Mutating an antibody against an Xre/MbcA/ParS-like antitoxin

The target is the antitoxin Xre/MbcA/ParS-like toxin-binding domain-containing protein of Geothermobacter hydrogeniphilus.

Target (residues cited without a prefix): MPDCHSALPDIDLHDVESRCRLAKMIMRLFDHWRLPVRDQAVLLGLSPKSGTTIARYRAGRPFADRQDLLGRAGHLLGIHQALRSIFPHNIELAYRWVSQPNKQFGNTAPIEIMKQGYEGLLRIRRHLELEAP

Starting antibody Fv (heavy chain H: and light chain L:, each numbered sequentially): VH: EVQLVESGGGLVQPGGSLRLSCAASGFTSVFYLIHWVRQAPGKGLEWVASIQDDFGDISYADSVKGRFTISADTSKNTAYLQMNSLRAEDTAVYYCARPAGILTPRYLDYWGQGTLVTVSS VL: DIQMTQSPSSLSASVGDRVTITCRASQSISNYLAWYQQKPGKAPKLLIYSASKLQSGVPSRFSGSRSGTDFTLTISSLQPEDFATYYCQQSKDLDNFIFTFGQGTKVEIK

This is the structural model for those sequences.
């Protein structure tokens, strides 16, 4: 498993306030990506029916101090960072990219690959980091 | 290893413009959060503007709203402060500063050495 | 709108003295307060964060405390290198990243 700290290298994720901030940032990212709640849950490694847990994070609860959850959160932010670097002057293109069918993925939207699991997140992040300047 | 370097200060007439730059190096964060803080000669610290580039969040002090524009270019690890319609009261040393990381944004761990802006007839 | 009122505006003290600087917030800011030290011609340096936590590399003679909306910076035994101006800073509003500094306290060594 990738090291959670290497995805967020300047952050002490044992700190509860930092995990609250991370959850808030991820929920905000999901809103910009316009994801239904079931997809939000799946991207965090939760059951698609975990709407109550998603609502708790949105209300300000910290992410649990779990390596899988924090690692997924780090990769989601890393994907966004790479997209911001690729589209530095058009944040709306960065937000829409994950849901746009893409020939490089067989006309599948990248979000569908990201939803396949932790390895799907890694595949998309690595792809974007190779394309970033 | 971590460094912030401001540039672009100088002497300008009232009503003029300047663009300040804050070049960052040695940071391993994938996200960018920068503040501008100024200090008039012999006076205290005044927060001016903030940017969290990852979501396009920007805030300004009331004293500079409509005249100053903060921006960032993450591909260059550089933040900018475009200052228009400059007034004598904008005379100050301008610092860029940032927290240790985007998830701990409350405190300014890193500061540049400042760049002097003088607005004088 | 959160105002930070700092006192005294200046003080003179001898090496070895215990020095106390106070900052009052106009409303509750929880423990979201920092103290900075600034020496002439230099950028500010973070000393204390979260009201009472010592930043890495800062001598243990510096400490911070909170009582409601009153915050105190204490230097237990003043040293010659502590000649500086000290600022408090609140950071309650993270949604807008708006910071407010106190007016500063100049500490002069006799």
């Amino acid at each position: 498993m990738p090291d959670c700290h290497s995805a967020l290298p300047d952050i002490d994720l044992h700190d509860v306030e930092s995990r609250c901030r991370l959850a808030k940032m991820i929920m905000r990212l999901f809103d910009h990506w316009r994801l239904p709640v079931r997809d939000q849950a799946v991207l965090l490694g939760l059951s698609p029916k975990s709407g109550t847990t998603i609502a708790r994070y949105r209300a300000g609860r910290p992410f649990a101090d779990r390596q899988d959850l924090l690692g997924r959160a780090g990769h989601l932010l890393g994907i966004h960072q790479a997209l911001r670097s690729i589209f530095p002057h058009n944040i709306e293109l960065a937000y829409r990219w994950v849901s746009q069918p893409n020939k490089q993925f067989g006309n599948t939207a990248p979000i569908e690959i990201m939803k396949q699991g932790y390895e799907g997140l890694l595949r998309i992040r690595r792809h974007l980091e190779l394309e970033a300047p | 290893e971590v460094q912030l370097v401001e540039s672009g200060g100088g002497l300008v007439q009232p009503g003029g413009s300047l663009r300040l730059s804050c070049a960052a190096s040695g940071f391993t964060s994938v996200f960018y959060l920068i503040h501008w803080v100024r200090q008039a000669p012999g006076k205290g610290l005044e927060w001016v503007a903030s940017i969290q580039d990852d979501f396009g969040d920007i805030s300004y002090a009331d004293s500079v709203k409509g005249r100053f524009t903060i921006s960032a270019d993450t591909s260059k690890n550089t933040a900018y402060l475009q200052m228009n319609s400059l007034r004598a009261e904008d005379t100050a040393v301008y610092y860029c500063a940032r927290p240790a990381g985007i998830l701990t944004p409350r405190y300014l761990d890193y500061w540049g050495q400042g760049t002097l802006v003088t607005v004088s007839s | 709108d959160i105002q930070m009122t700092q006192s005294p505006s200046s003080l003179s003290a001898s090496v070895g003295d215990r020095v106390t600087i106070t900052c009052r917030a106009s409303q509750s800011i929880s423990n979201y307060l920092a103290w900075y030290q600034q020496k002439p011609g230099k950028a500010p340096k973070l000393l204390i964060y979260s009201a009472s936590k010592l930043q890495s590399g800062v001598p243990s003679r510096f400490s911070g405390s909170r009582s409601g909306t009153d915050f105190t910076l204490t230097i237990s035994s003043l040293q010659p290198e502590d000649f500086a101006t000290y600022y408090c800073q609140q950071s309650k509003d993270l949604d807008n990243f708006i910071f407010t500094f106190g007016q500063g306290t100049k500490v002069e060594i006799k």

All structures and binding effects here are computed, not measured.

The first round combines H:S29->G, H:D53->M and H:L103->Y. H:S29 has no stable contact, H:D53 forms a salt bridge with R84, and H:L103 lies against I11, R21 and L22. How should the variant rank against the start in predicted binding? Far below it. No reliable pose emerges, so the contacts cannot assign blame.

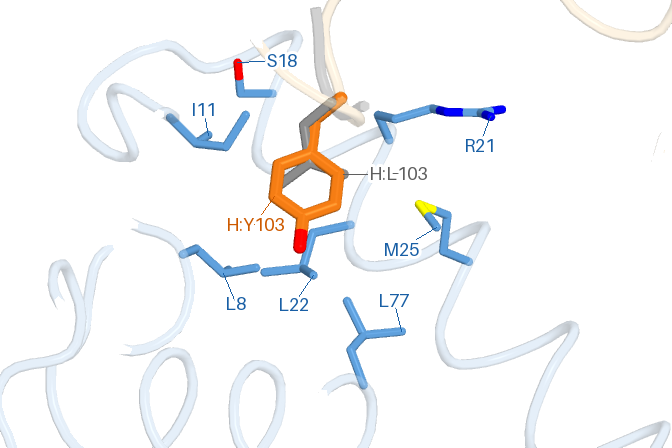
H:L103->Y is overlaid on the earlier pose near I11, R21 and L22, with the old side chain gray, the new one orange and target residues blue. Dashes in these pictures mark polar contacts in a single prediction; the description keeps to bonds found in a majority of the models.

Next come H:G56->L, H:L103->W and H:P105->L. H:G56 has no stable contact, H:L103 meets I11, R21 and L22, and H:P105 grazes R21. Do these strengthen, weaken or preserve predicted binding? They weaken it greatly. The pose is again uncertain, and any of the three bulkier side chains could crowd the interface.

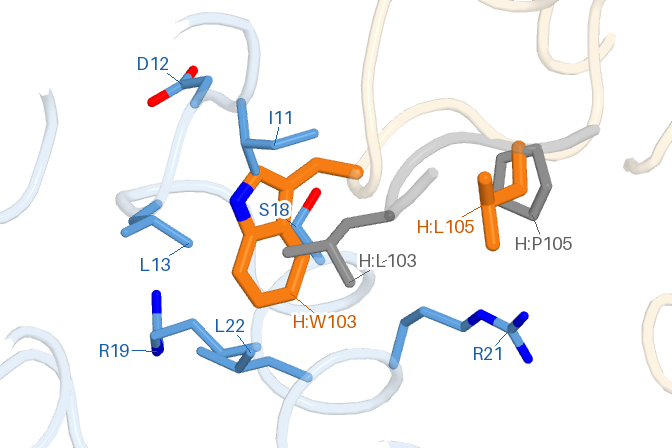
H:L103->W and H:P105->L are overlaid on the earlier pose near I11, S18, R21 and L22.

H:G101->N replaces a CDR-H3 glycine that makes no lasting contact. True or false: it strengthens predicted binding? True, and this becomes the best design so far. The asparagine rests against I11, probably adding contact where glycine has no side chain to offer.

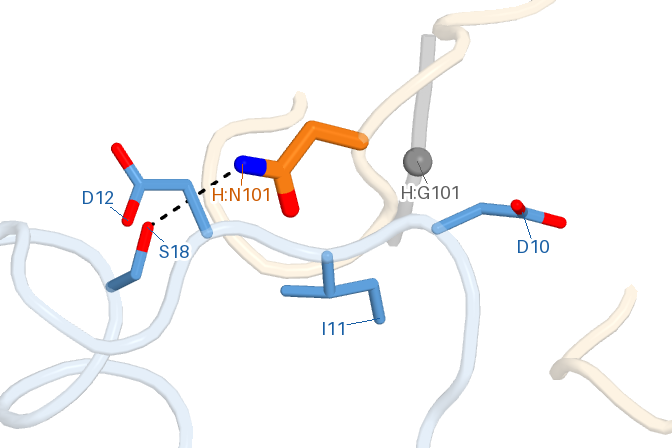
H:G101->N is shown with D10, I11, D12 and S18.

H:Q52->A and H:L103->R change a glutamine that brushes M25 and a leucine nestled among I11, S18, R21 and L22. Is predicted binding better or worse than in the best design so far? Much worse, with no dependable pose. A positive charge plausibly suits neither the greasy I11 and L22 nor the positive R21, though the alanine may contribute.

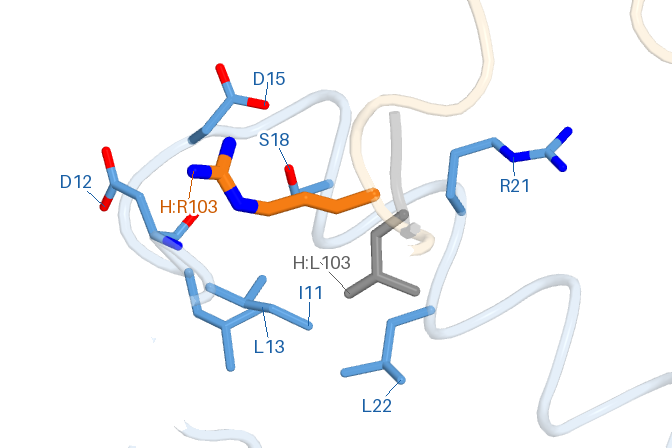
H:L103->R is overlaid on the earlier pose near I11, S18, R21 and L22.

Now H:L103->Y comes alone, replacing that same leucine. Does it leave predicted binding intact? No, it impairs it severely, and the antibody cannot be placed reliably. This substitution is enough by itself, likely because the large, rigid ring does not fit where leucine does.

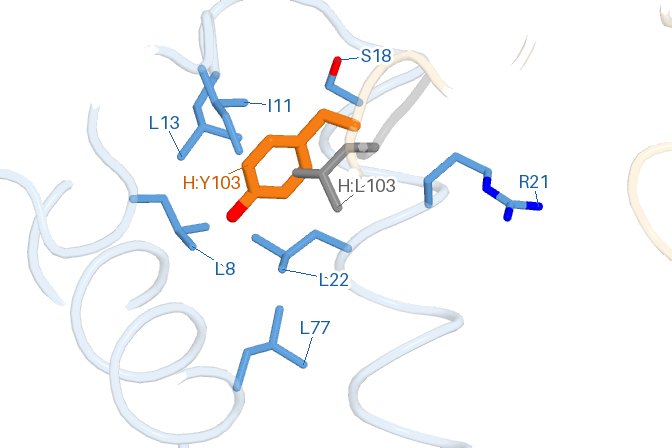
H:L103->Y is overlaid on the earlier pose near I11, S18, R21 and L22.

H:F31->I and H:N101->R alter a ring touching L77 and Q81 and the asparagine beside I11. Where should this pair rank in predicted binding? Far below the best design so far. The pose moves, the isoleucine finds no lasting partner, and the arginine lies against P9 and D10. Losing either original contact could explain the drop.

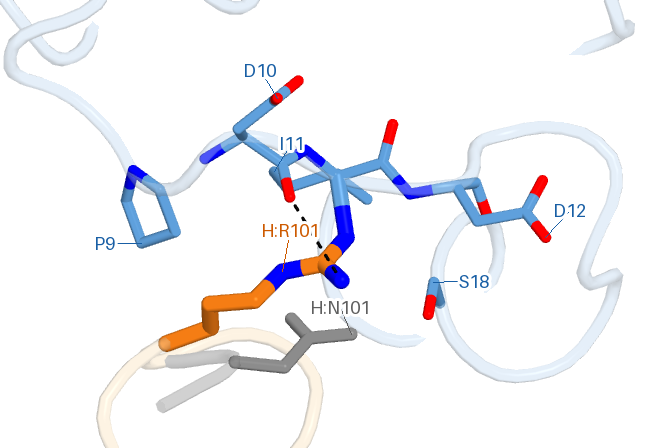
H:N101->R is shown with P9, D10 and I11.

H:S29->D and L:L94->G replace a serine with no stable contact and a leucine that grazes R21. What is your estimate of their effect on binding? They weaken it, by this prediction. The aspartate only brushes Q81, and the glycine loses R21. Such light contacts do not clearly explain the result.

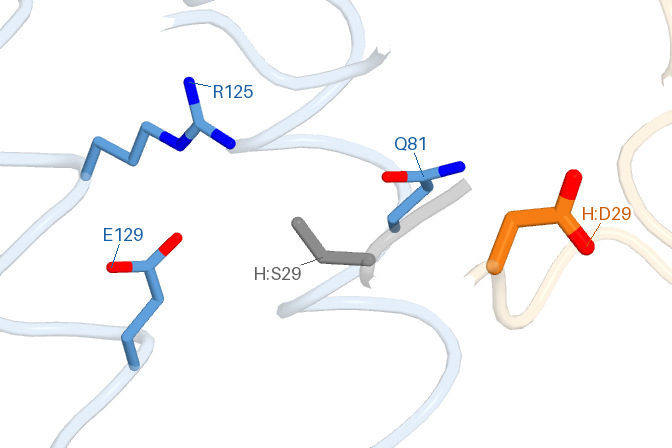
H:S29->D is shown with Q81, R125 and E129.

H:I102->V shortens a side chain that currently has no stable contact, while H:R106->I removes a salt bridge with E17. True or false: together they strengthen predicted binding? True, and both are carried forward. The valine lightly touches L8 and M25, and the isoleucine has no steady partner. Elsewhere, H:V30 gains A7 and H:D54 rearranges against H80. The benefit may be indirect, but the salt bridge appears dispensable.

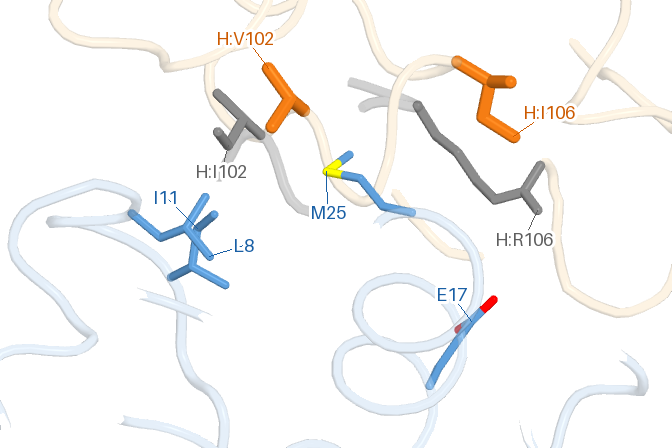
H:I102->V and H:R106->I are shown with L8, I11, E17 and M25.

The next round pairs H:D57->E with H:L103->I. The aspartate forms a salt bridge with R28. The leucine now touches I11, S18, R21, L22 and M25, with a backbone hydrogen bond to R21. Is binding expected to be better or worse? Much worse. The glutamate keeps the bridge, and the isoleucine keeps its neighbors but loses the hydrogen bond. Branching close to the backbone may disturb the loop, although the longer acid could also be responsible.

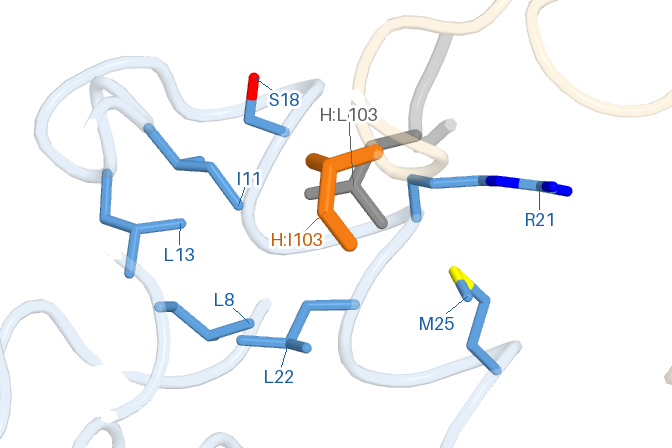
H:L103->I is shown with I11, S18, R21, L22 and M25.

H:N101->R and H:L103->Y change two residues that both touch I11, with the leucine also spanning S18 to M25. Does predicted binding stay intact? No, it falls sharply. In a shifted pose, the arginine forms a salt bridge with D10, while the tyrosine meets I11 and L77 and leaves the helix carrying R21. The new bridge apparently cannot compensate.

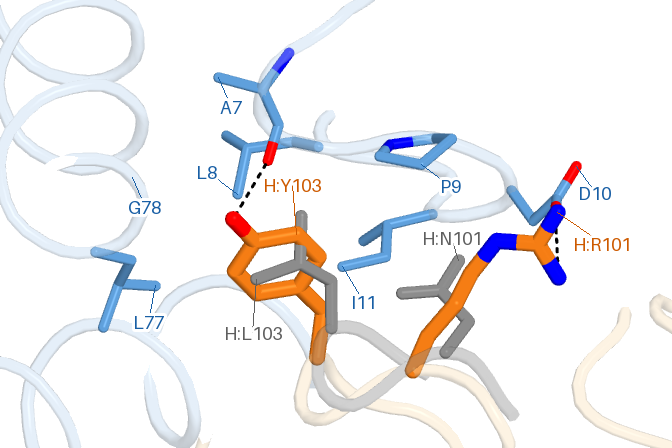
H:L103->Y and H:N101->R are shown near D10, I11 and L77, with the old binder overlaid on the new pose.

H:D53->S and H:P105->S replace an aspartate paired with R84 and a proline grazing R21. How should this variant rank in predicted binding? Far below the best design so far. The pose changes, H:S53 keeps only a backbone hydrogen bond to R84, and H:S105 still skims R21. Lost charge or a looser CDR-H3 could be the cause.

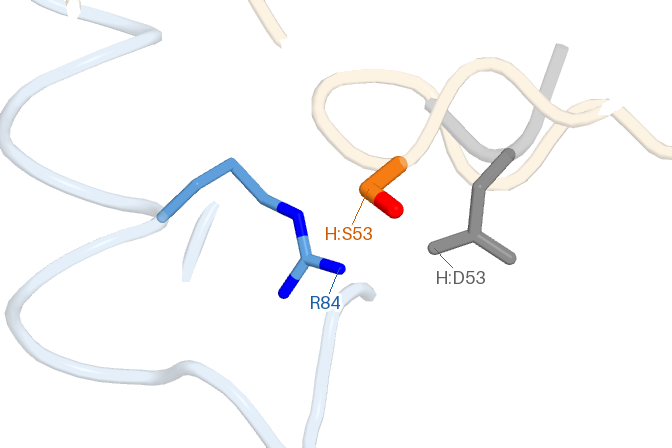
H:D53->S is shown with R84.

H:T28->I and H:V30->S affect CDR-H1, where the threonine brushes P9 and Q81 and the valine rests against A7, L77 and Q81. Do they strengthen, weaken or preserve predicted binding? They weaken it greatly. The isoleucine only grazes P9, the serine makes just a backbone hydrogen bond to Q81, and H:D54 loses its salt bridge with R84. Giving up valine's nonpolar contacts is a plausible cause.

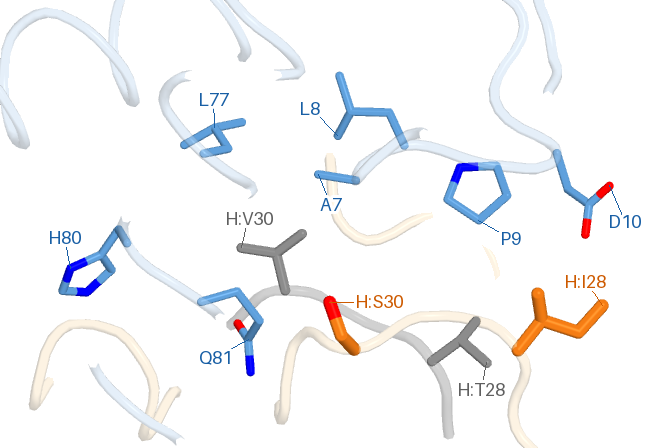
H:V30->S and H:T28->I are shown with A7, P9, L77 and Q81.

H:F55->L, H:T104->I and L:L94->F arrive together. The phenylalanine contacts M25, R28, L29 and H32, the threonine has no stable partner, and the leucine leans on R21. True or false: predicted binding strengthens? True, and all three are kept. As the pose shifts, H:L55 trades H32 for H80, H:I104 brushes S18, and L:F94 covers E17 and R21. H:Q52 gains a hydrogen bond to R21, while H:D53 loses its bridge to R84. The overall fit may be closer, but no single mutation can take the credit.

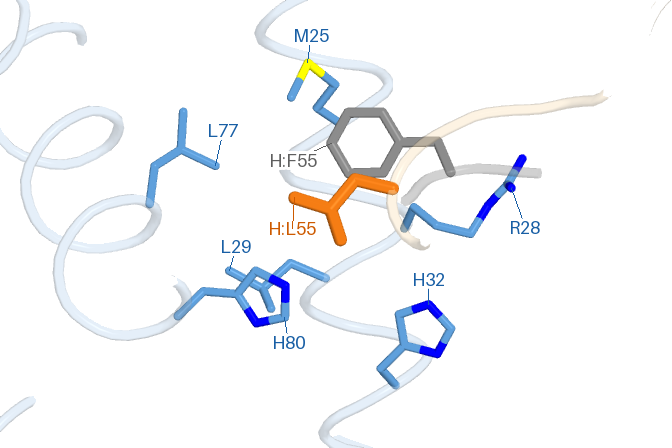
H:F55->L is shown with M25, R28, L29, H32 and H80, with the old binder overlaid on the new pose.

Now take H:D54->K, H:L103->V and L:F94->V. The aspartate forms a salt bridge with R84, hydrogen-bonds to H32, H80 and Y95, and touches I91. The leucine engages I11, S18, R21 and L22, and the phenylalanine covers E17 and R21. Is predicted binding better or worse? Much worse, and no trustworthy pose remains. Reversing the charge beside R84 and shrinking two nonpolar side chains could each hurt.

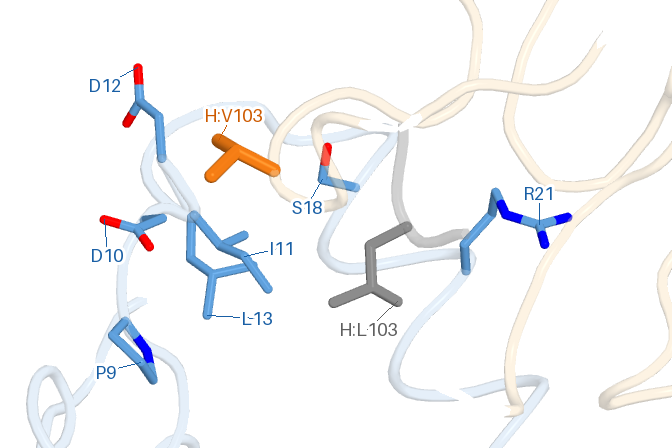
H:L103->V is overlaid on the earlier pose near I11, S18 and R21.

The best design overall carries H:F55->L, H:G101->N, H:I102->V, H:T104->I, H:R106->I and L:L94->F. It has a confidently modelled interface and is predicted to bind far better than the start.

Final design: VH: EVQLVESGGGLVQPGGSLRLSCAASGFTSVFYLIHWVRQAPGKGLEWVASIQDDLGDISYADSVKGRFTISADTSKNTAYLQMNSLRAEDTAVYYCARPANVLIPIYLDYWGQGTLVTVSS VL: DIQMTQSPSSLSASVGDRVTITCRASQSISNYLAWYQQKPGKAPKLLIYSASKLQSGVPSRFSGSRSGTDFTLTISSLQPEDFATYYCQQSKDFDNFIFTFGQGTKVEIK

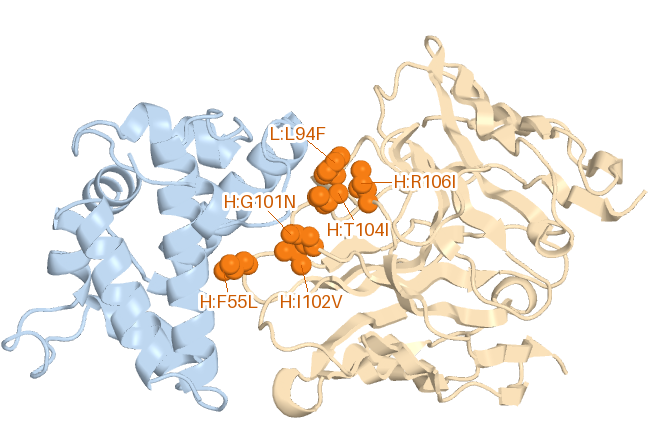
The final complex shows the target in pale blue, the binder in pale orange and the changed side chains as orange spheres.

The predictions favor leucine at H:103, against I11, R21 and L22, with asparagine at H:101 adding contact to I11. They favor nonpolar side chains at H:30, H:31 and H:55, across the surface formed by M25, L29, L77, H80 and Q81. Aspartates at H:54 and H:57 complement R84 and the K24 and R28 pair, while H:Q52, H:P105, L:F94 and L:F97 surround R21. Most of these preferences rest on modelled contacts and combined mutations.

The clearest thing to avoid is tyrosine at H:103, and every other replacement tried there also appears only in variants predicted to be far weaker. The same goes for arginine at H:101, serine at H:30 or H:53, and lysine at H:54, though none is tested alone. A salt bridge to E17 seems unnecessary, and one to D10 does not rescue predicted binding.